Nanobody edits against the transcription factor Pcc1

The target, Pcc1 from Archaeoglobi: MGMMNRAEIVIEGCSPDVAKSIQPEIETSISRAKLYQSGERLGLEIEAEDVSDLRAAINSWLRLIKMCVEVEEVLKNG

The starting nanobody (VHH): QVQLVESGGGLVQAGGSLRLSCAASGSLGFIVIMGWYRQAPGKERELVAAILLLGRIAYADSVKGRFTISRDNAKNTVYLQMNSLKPEDTAVYYCNFYAPVSPRDLDDVYAYWGKGTPVTVSS

The two are predicted to dock like this:
């Protein structure tokens, strides 16, 4: 009856010395996300009730990932 | 309001160790970044170590191999184990967390800062 829209974001090349301290599930008002790790791959599965909410959730997650990339760049440069 | 509380600083001789702790008071939904910064007198605040989204950990070159950042998920607490301390590690150490203001919405991320805990390393 109801449909869930689903997306997956995969991040390759994570360092093998990275801690595996990952929150397995995160639920927001518009989406639910599952985080997982397989070797050097970190994955994020996102579900939402409609495509508009799924798109918004994906954009939010990509922004959070960008913040992490920027912090890492600061550590490399300084 | 959410407040970060640091502990574990103090005076230690060169070559010694300290373990800093930082805990959030109040409710944070999901924490995106947990980090430690330090600021020595007359110097700019610098990022020392961070636990990033998906558990990735990064360190400044000056502390790599000597400092270890970790978290205790049950206590919502981040630690900084500082070994082989040198006088140049003397600074006020601050923790900070980046987290959504509301646990139900990822769009409004805020940086929370502690008051700092001083660390002095004597030679």
């Amino acid at each position: 009856m109801g449909m869930m829209n689903r997306a997956e974001i995969v991040i390759e090349g994570c360092s093998p010395d990275v801690a595996k301290s990952i929150q397995p599930e995160i639920e927001t008002s518009i989406s639910r996300a599952k985080l997982y790790q397989s070797g050097e791959r970190l994955g994020l599965e996102i579900e939402a009730e409609d495509v508009s909410d799924l798109r918004a959730a994906i954009n939010s997650w990509l922004r959070l990932i960008k913040m992490c990339v920027e912090v890492e760049e600061v550590l490399k440069n300084g | 309001q959410v407040q970060l509380v640091e502990s574990g600083g103090g005076l230690v001789q060169a070559g010694g160790s300290l373990r800093l702790s930082c805990a959030a008071s109040g409710s944070l939904g999901f924490i995106v970044i947990m980090g430690w910064y330090r600021q020595a007198p007359g110097k700019e605040r610098e990022l020392v170590a961070a636990i990033l989204l998906l558990g990735r950990i990064a360190y400044a070159d000056s502390v790599k191999g000597r400092f270890t950042i970790s978290r205790d998920n049950a206590k919502n607490t981040v630690y900084l184990q500082m070994n082989s301390l040198k006088p140049e590690d003397t600074a006020v150490y601050y923790c900070n967390f980046y987290a959504p203001v509301s646990p139900r919405d990822l769009d409004d991320v805020y940086a929370y800062w502690g008051k700092g805990t001083p660390v002095t390393v004597s030679s």

The site centred on a hydrophobic helical face of Pcc1 (W61, L64, M67, C68, V71 and L75), bordered by charged R63 and E72, strand residue L35 and the loop from I26 to S29. The nanobody's CDR1 lay across the middle, CDR2 reached from L35 to L75, and CDR3 met R63 and the loop. Numbering is sequential along each chain, with no antibody scheme. All structures and binding effects here were computed, not measured.

1. G55D, in CDR2, ranked far lower than the starting baseline. Binder G55 had only grazed target V18 and S21, and the mutant could not be placed reliably. Aspartate adds charge and restricts the backbone, either of which may have been awkward in this version of the binder.

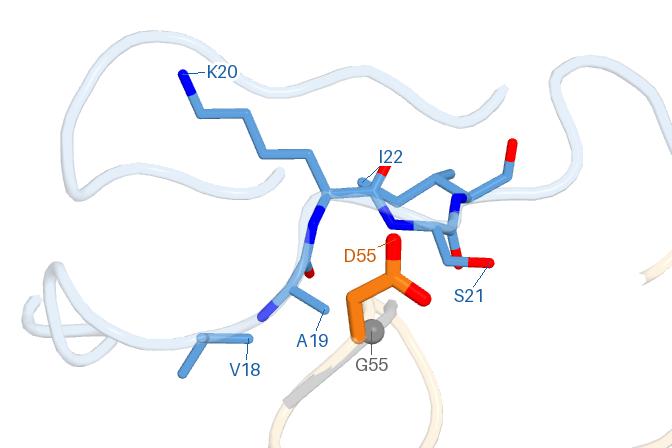
G55D laid onto the earlier pose near target V18 to I22, with the old residue gray, the new one orange and target residues blue. Dashes in these pictures mark polar contacts in a single prediction; some don't hold up in repeat predictions, and the text doesn't count them.

2. I33Y with A50I was predicted to diminish binding greatly. Binder I33 had rested on target M67 and C68, while A50 skimmed V71 and L75. No dependable pose emerged, perhaps because there was too little room against the helix for one or both larger side chains.

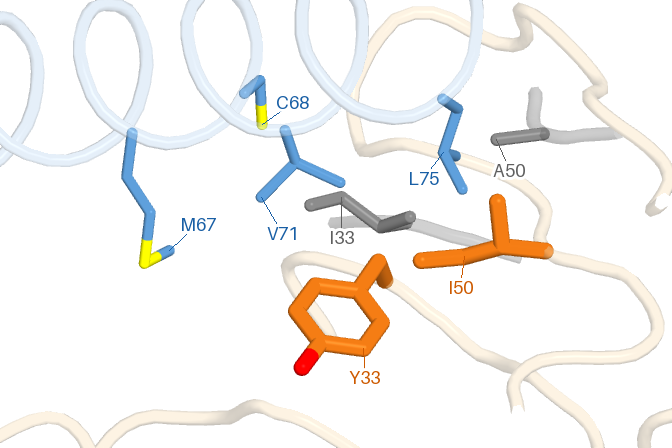
I33Y and A50I with target M67, C68, V71 and L75.

3. G29S with A58V ranked higher and became the baseline. Binder position 29 made no lasting contact before or after. V58 kept alanine's contact with target L75 and also reached E72, suggesting that valine filled spare room. Nearby, binder L53 gained target C68, and L54 lost L42 but gained I22 and a backbone hydrogen bond to Q23. Neither edit was tested alone.

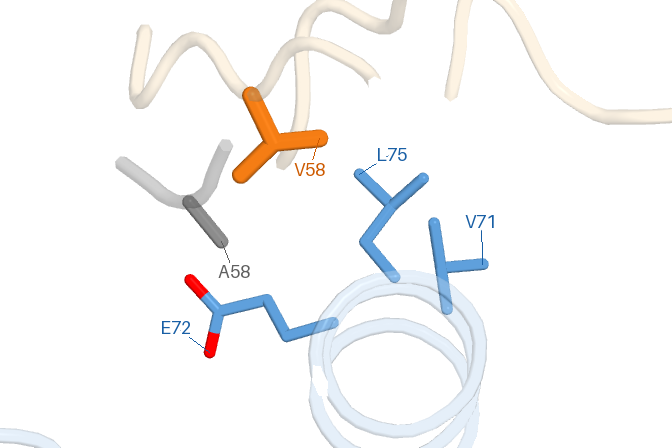
A58V beside target V71, E72 and L75.

4. The F30L, L54V mutant ranked far lower. Binder F30 had touched target I26, while L54 lay between the S21 to Q23 loop and the L35 to Q37 strand. The smaller replacements may have lacked the necessary reach, although the mutant's pose was too uncertain to tell.

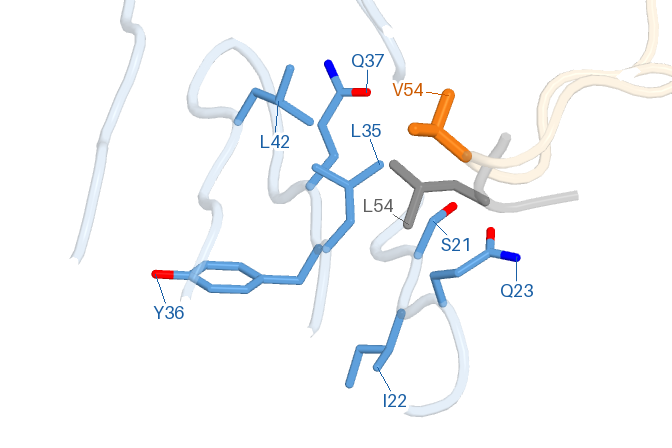
L54V overlaid on the earlier pose among target S21 to Q23 and L35 to Q37.

5. L52Q was predicted to diminish binding. Leucine had covered target C68, V71 and E72; glutamine kept only C68, hydrogen bonding to its backbone. The binder shifted, and its V32 lost target L64. The new polar bond apparently did not repay the lost hydrophobic packing.

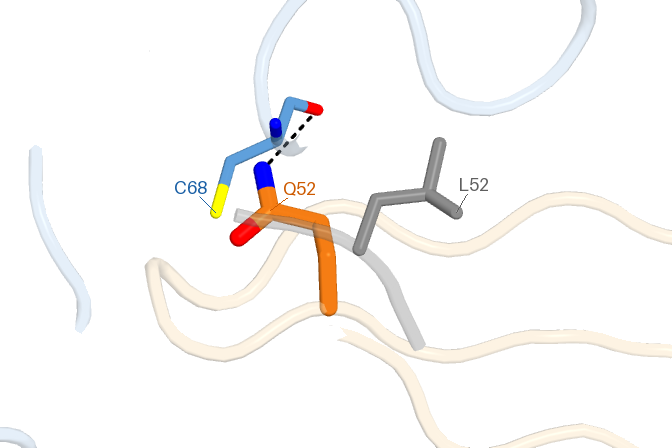
L52Q at target C68, with the old binder laid onto the new pose.

6. Pairing L54S with R104Q gave a much lower rank. Serine removed most of the side chain that had bridged the target's loop and strand, and glutamine replaced an arginine whose backbone bonded to target T28 and S29. Lost leucine packing was a plausible cause, but there was no trustworthy pose to check.

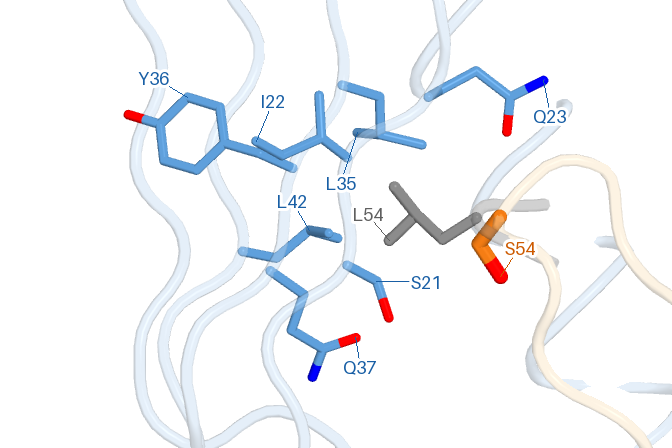
L54S on the earlier pose, near target I22, Q23, L35 and Q37.

7. L53Q with Y59V was predicted to diminish binding sharply. Binder L53 had nestled among target L35, W61, L64, I65 and C68, whereas Y59 merely brushed L75. The mutant's placement was unresolved. A polar amide would probably be poorly satisfied in so hydrophobic a pocket.

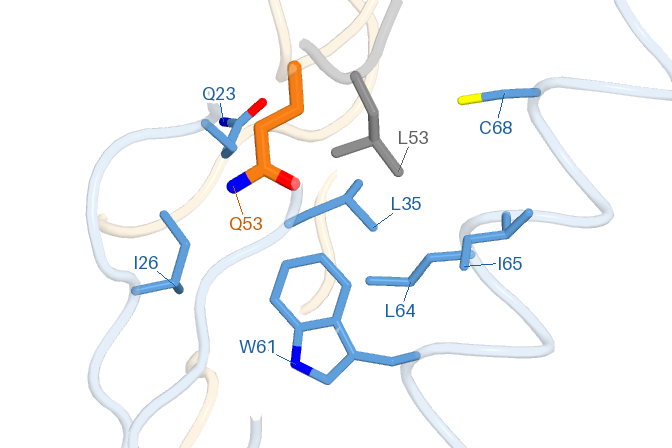
L53Q on the earlier pose, among target L35, W61, L64, I65 and C68.

8. A50F with L53W ranked far below the baseline. Large rings replaced an alanine just within reach of target V71 and the leucine in the pocket around I65. No convincing pose was found, and crowding at either position could have been responsible.

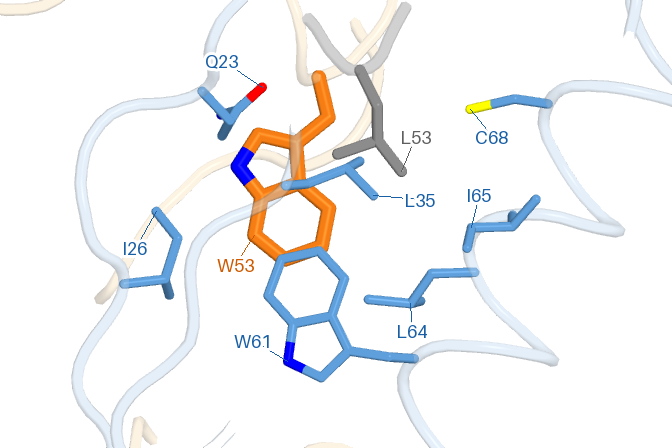
L53W overlaid on the earlier pose near target L35, W61, I65 and C68.

9. For L52V with L54G, predicted binding diminished steeply. Valine shortened the side chain that had covered target C68, V71 and E72, and glycine deleted the one between Q23 and L35. Trimming both may have left CDR2 too little grip, as the mutant had no well-defined pose.

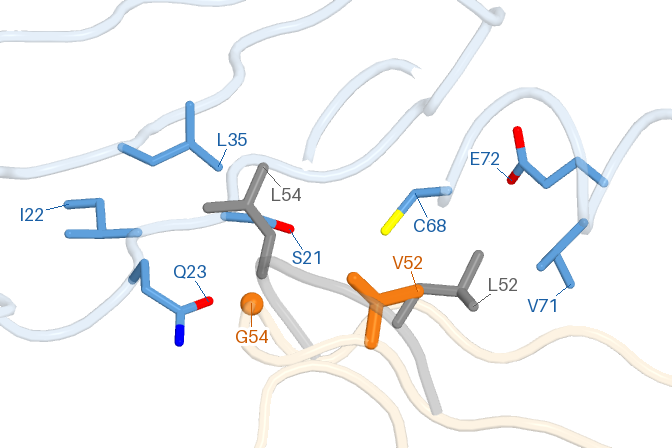
L52V and L54G on the earlier pose, with target Q23, L35, C68, V71 and E72.

10. L106M ranked far lower. This CDR3 leucine had packed against target T28, W61 and L64, and with methionine the complex could not be modelled confidently. Both residues are hydrophobic, so leucine's compact, branched shape probably mattered.

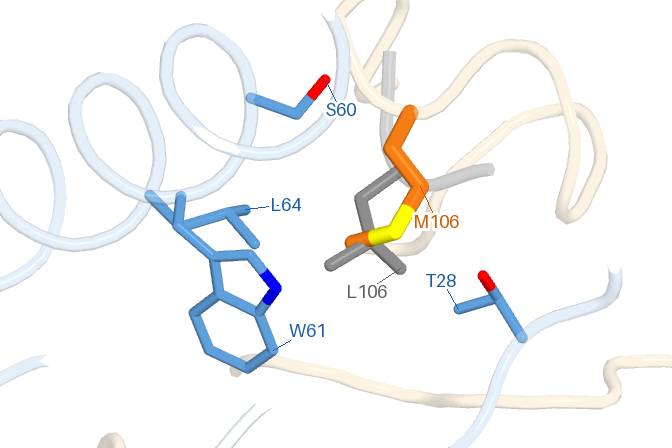
L106M with target T28, S60, W61 and L64.

11. G55D, now made alongside S29 and V58, was predicted to boost binding and was kept. Where glycine had scarcely met target Q23, aspartate formed a salt bridge with K20. Binder L54 gained a backbone hydrogen bond with K20 while losing Q37, and both L54 and R56 picked up target V18. The same edit had ranked far lower in mutant 1, so the intervening edits may have seated CDR2 where the charge could find a partner.

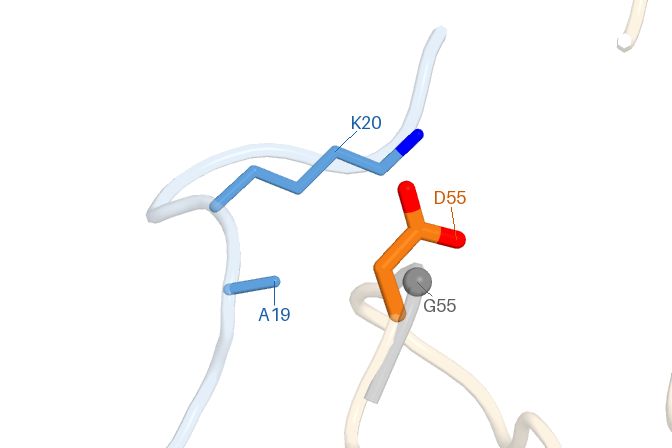
G55D beside target A19 and K20.

12. Y98R with S102N ranked higher, and both edits joined the baseline. Binder R98 lay against target M67 as tyrosine had, and position 102 still had no steady partner. Elsewhere, binder F30 gained packing with target L64, L54 with Q37 and R104 with S29, while L53 lost W61 and R104 lost its bond to T28. These mixed changes did not clearly explain the gain.

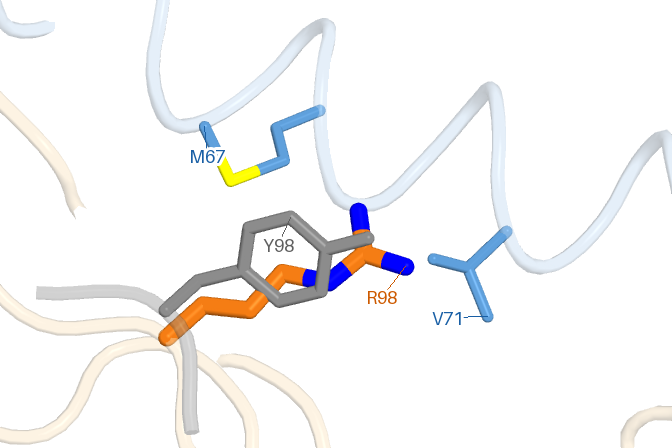
Y98R beside target M67 and V71.

13. R104Y with L106F was predicted to diminish binding. Binder Y104 still touched target S29 but lacked arginine's backbone hydrogen bonds to it and the contact with T28. F106 kept leucine's partners and added target S60. Binder R56 also lost its bond to target D17, so the added aromatic surface seemingly did not offset the missing hydrogen bonds.

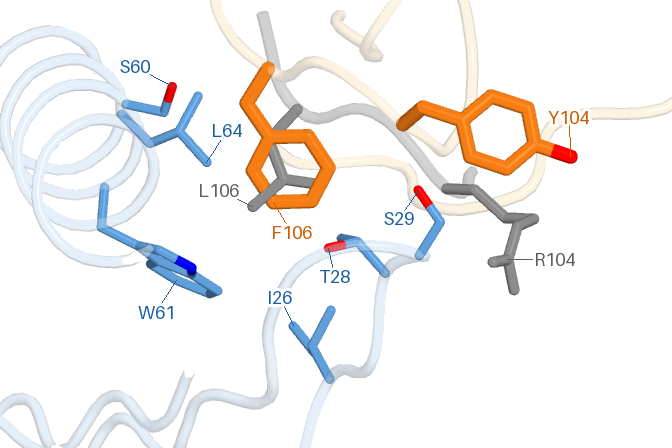
R104Y and L106F with target T28, S29, S60, W61 and L64.

14. The L54G, I57P mutant ranked lower. Glycine only skirted the loop and strand that leucine had bridged, and binder position 57 made no steady contact in either form. The salt bridge from binder D55 to target K20 vanished too, suggesting that one or both edits had disturbed the neighbouring backbone.

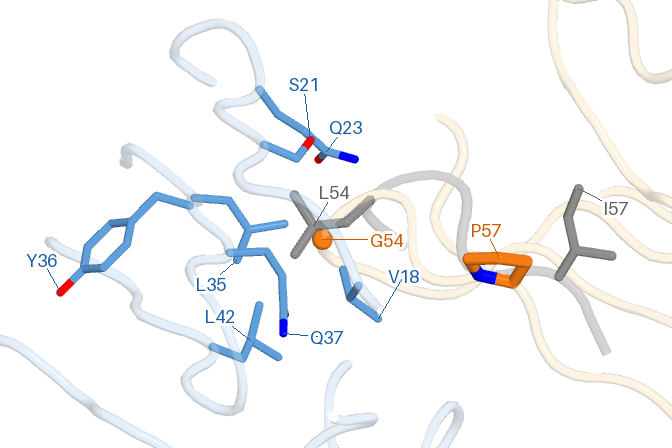
L54G and I57P with target V18, Q23, L35 and Q37.

15. L54K with D107E was predicted to diminish binding severely. Lysine brought charge to a position beside target V18, I22 and L35, while glutamate lengthened a side chain that had hydrogen bonded to S60 and formed a salt bridge with R63. Either change might explain why no reliable pose emerged.

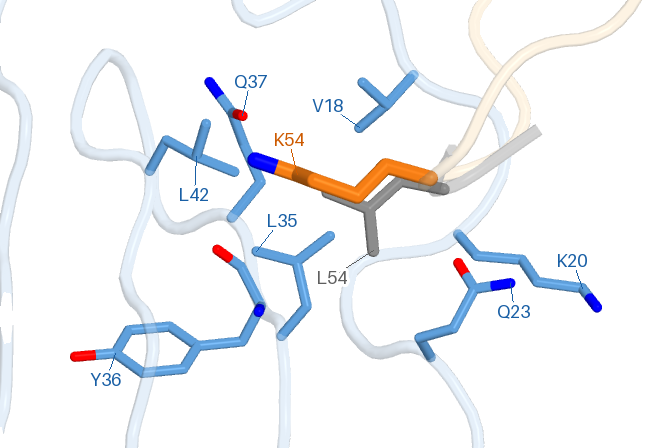
L54K on the earlier pose, near target V18, K20, Q23 and L35.

16. L52P with R56Q ranked much lower. Proline retained only target C68. Binder Q56 lost arginine's salt bridge with target E72, its hydrogen bonds to S15 and the D17 backbone, and its packing against V18. The binder moved and its I33 left M67 and C68, consistent with CDR2 helping to position the other loops.

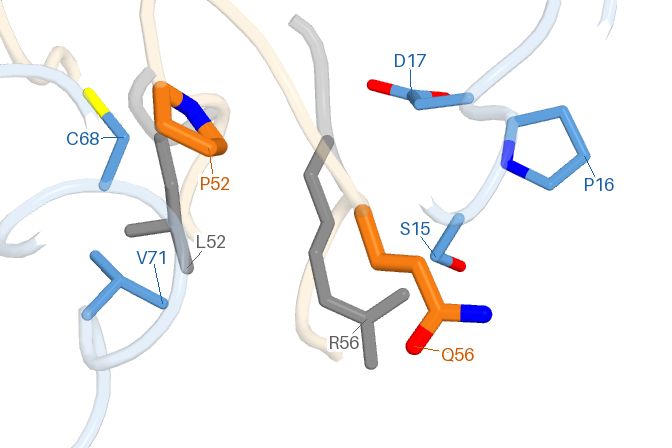
L52P and R56Q near target S15, D17, C68 and V71, with the old binder laid onto the new pose.

17. With V32T and L52V, predicted binding diminished greatly. Binder T32 still met target L64, and V52 kept C68 and V71 but not E72. The pose shifted, however, taking binder I33 from M67 and C68 to L75. Both mutants containing L52V ranked far lower, hinting that leucine's length mattered, though each carried a second edit.

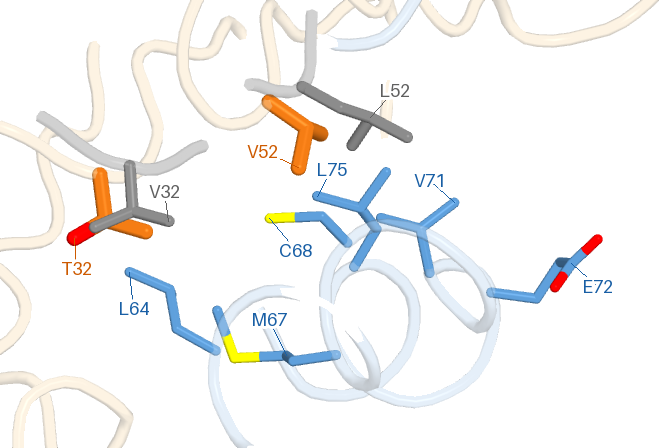
V32T and L52V with target L64, M67, C68, V71, E72 and L75.

18. F30Y with L52Y ranked far beneath the baseline. One edit added a hydroxyl to a ring that had touched target I26, W61 and L64; the other put a bulky ring where leucine had fitted against C68, V71 and E72. The pose was uncertain, leaving buried polarity and crowding as possible causes.

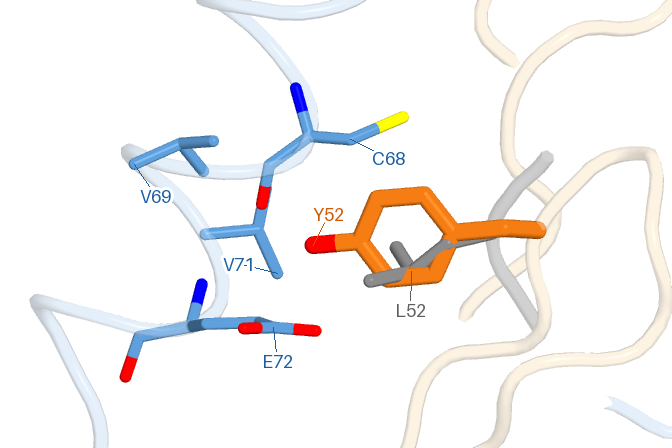
L52Y on the earlier pose, beside target C68, V69, V71 and E72.

The best design was mutant 12, which carried G29S, G55D, A58V, Y98R and S102N. It ranked far higher than the start, with a confidently predicted interface.

Its sequence: QVQLVESGGGLVQAGGSLRLSCAASGSLSFIVIMGWYRQAPGKERELVAAILLLDRIVYADSVKGRFTISRDNAKNTVYLQMNSLKPEDTAVYYCNFRAPVNPRDLDDVYAYWGKGTPVTVSS

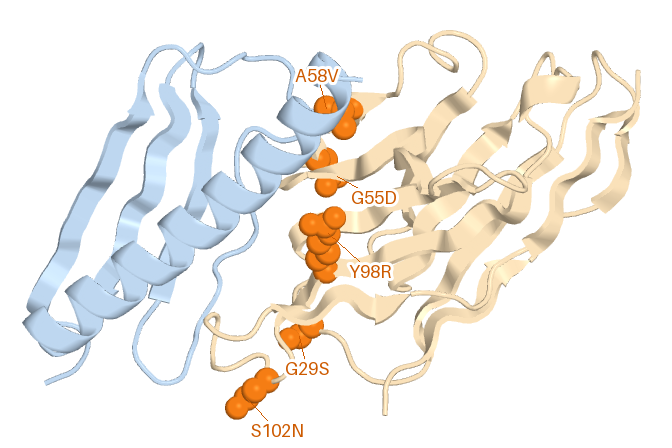
The final complex, with the target pale blue, the binder pale orange and side chains that differ from the start as orange spheres.

Against Pcc1, the predictions favored three leucines in CDR2: L52 on the helix at C68 and V71, L53 in the pocket around I65, and L54 between loop and strand. Around them, they favored complementary charges, with binder R56 facing target E72, D107 facing R63, and D55 facing K20, the last only once the binder carried S29 and V58. Hydrophobic binder residues F30, V32, I33, V58 and L106 covered more of the helix, R98 lay on target M67, and the backbone of R104 held target S29.

The predictions disfavored glutamine at binder position 52 and even a conservative methionine at 106. Every mutant that shortened, enlarged or added polarity to a CDR2 leucine ranked lower, as did both that enlarged A50, although most of this evidence came from paired edits. Overall, they favored keeping the fitted hydrophobic core and adding packing or charge pairs at its rim.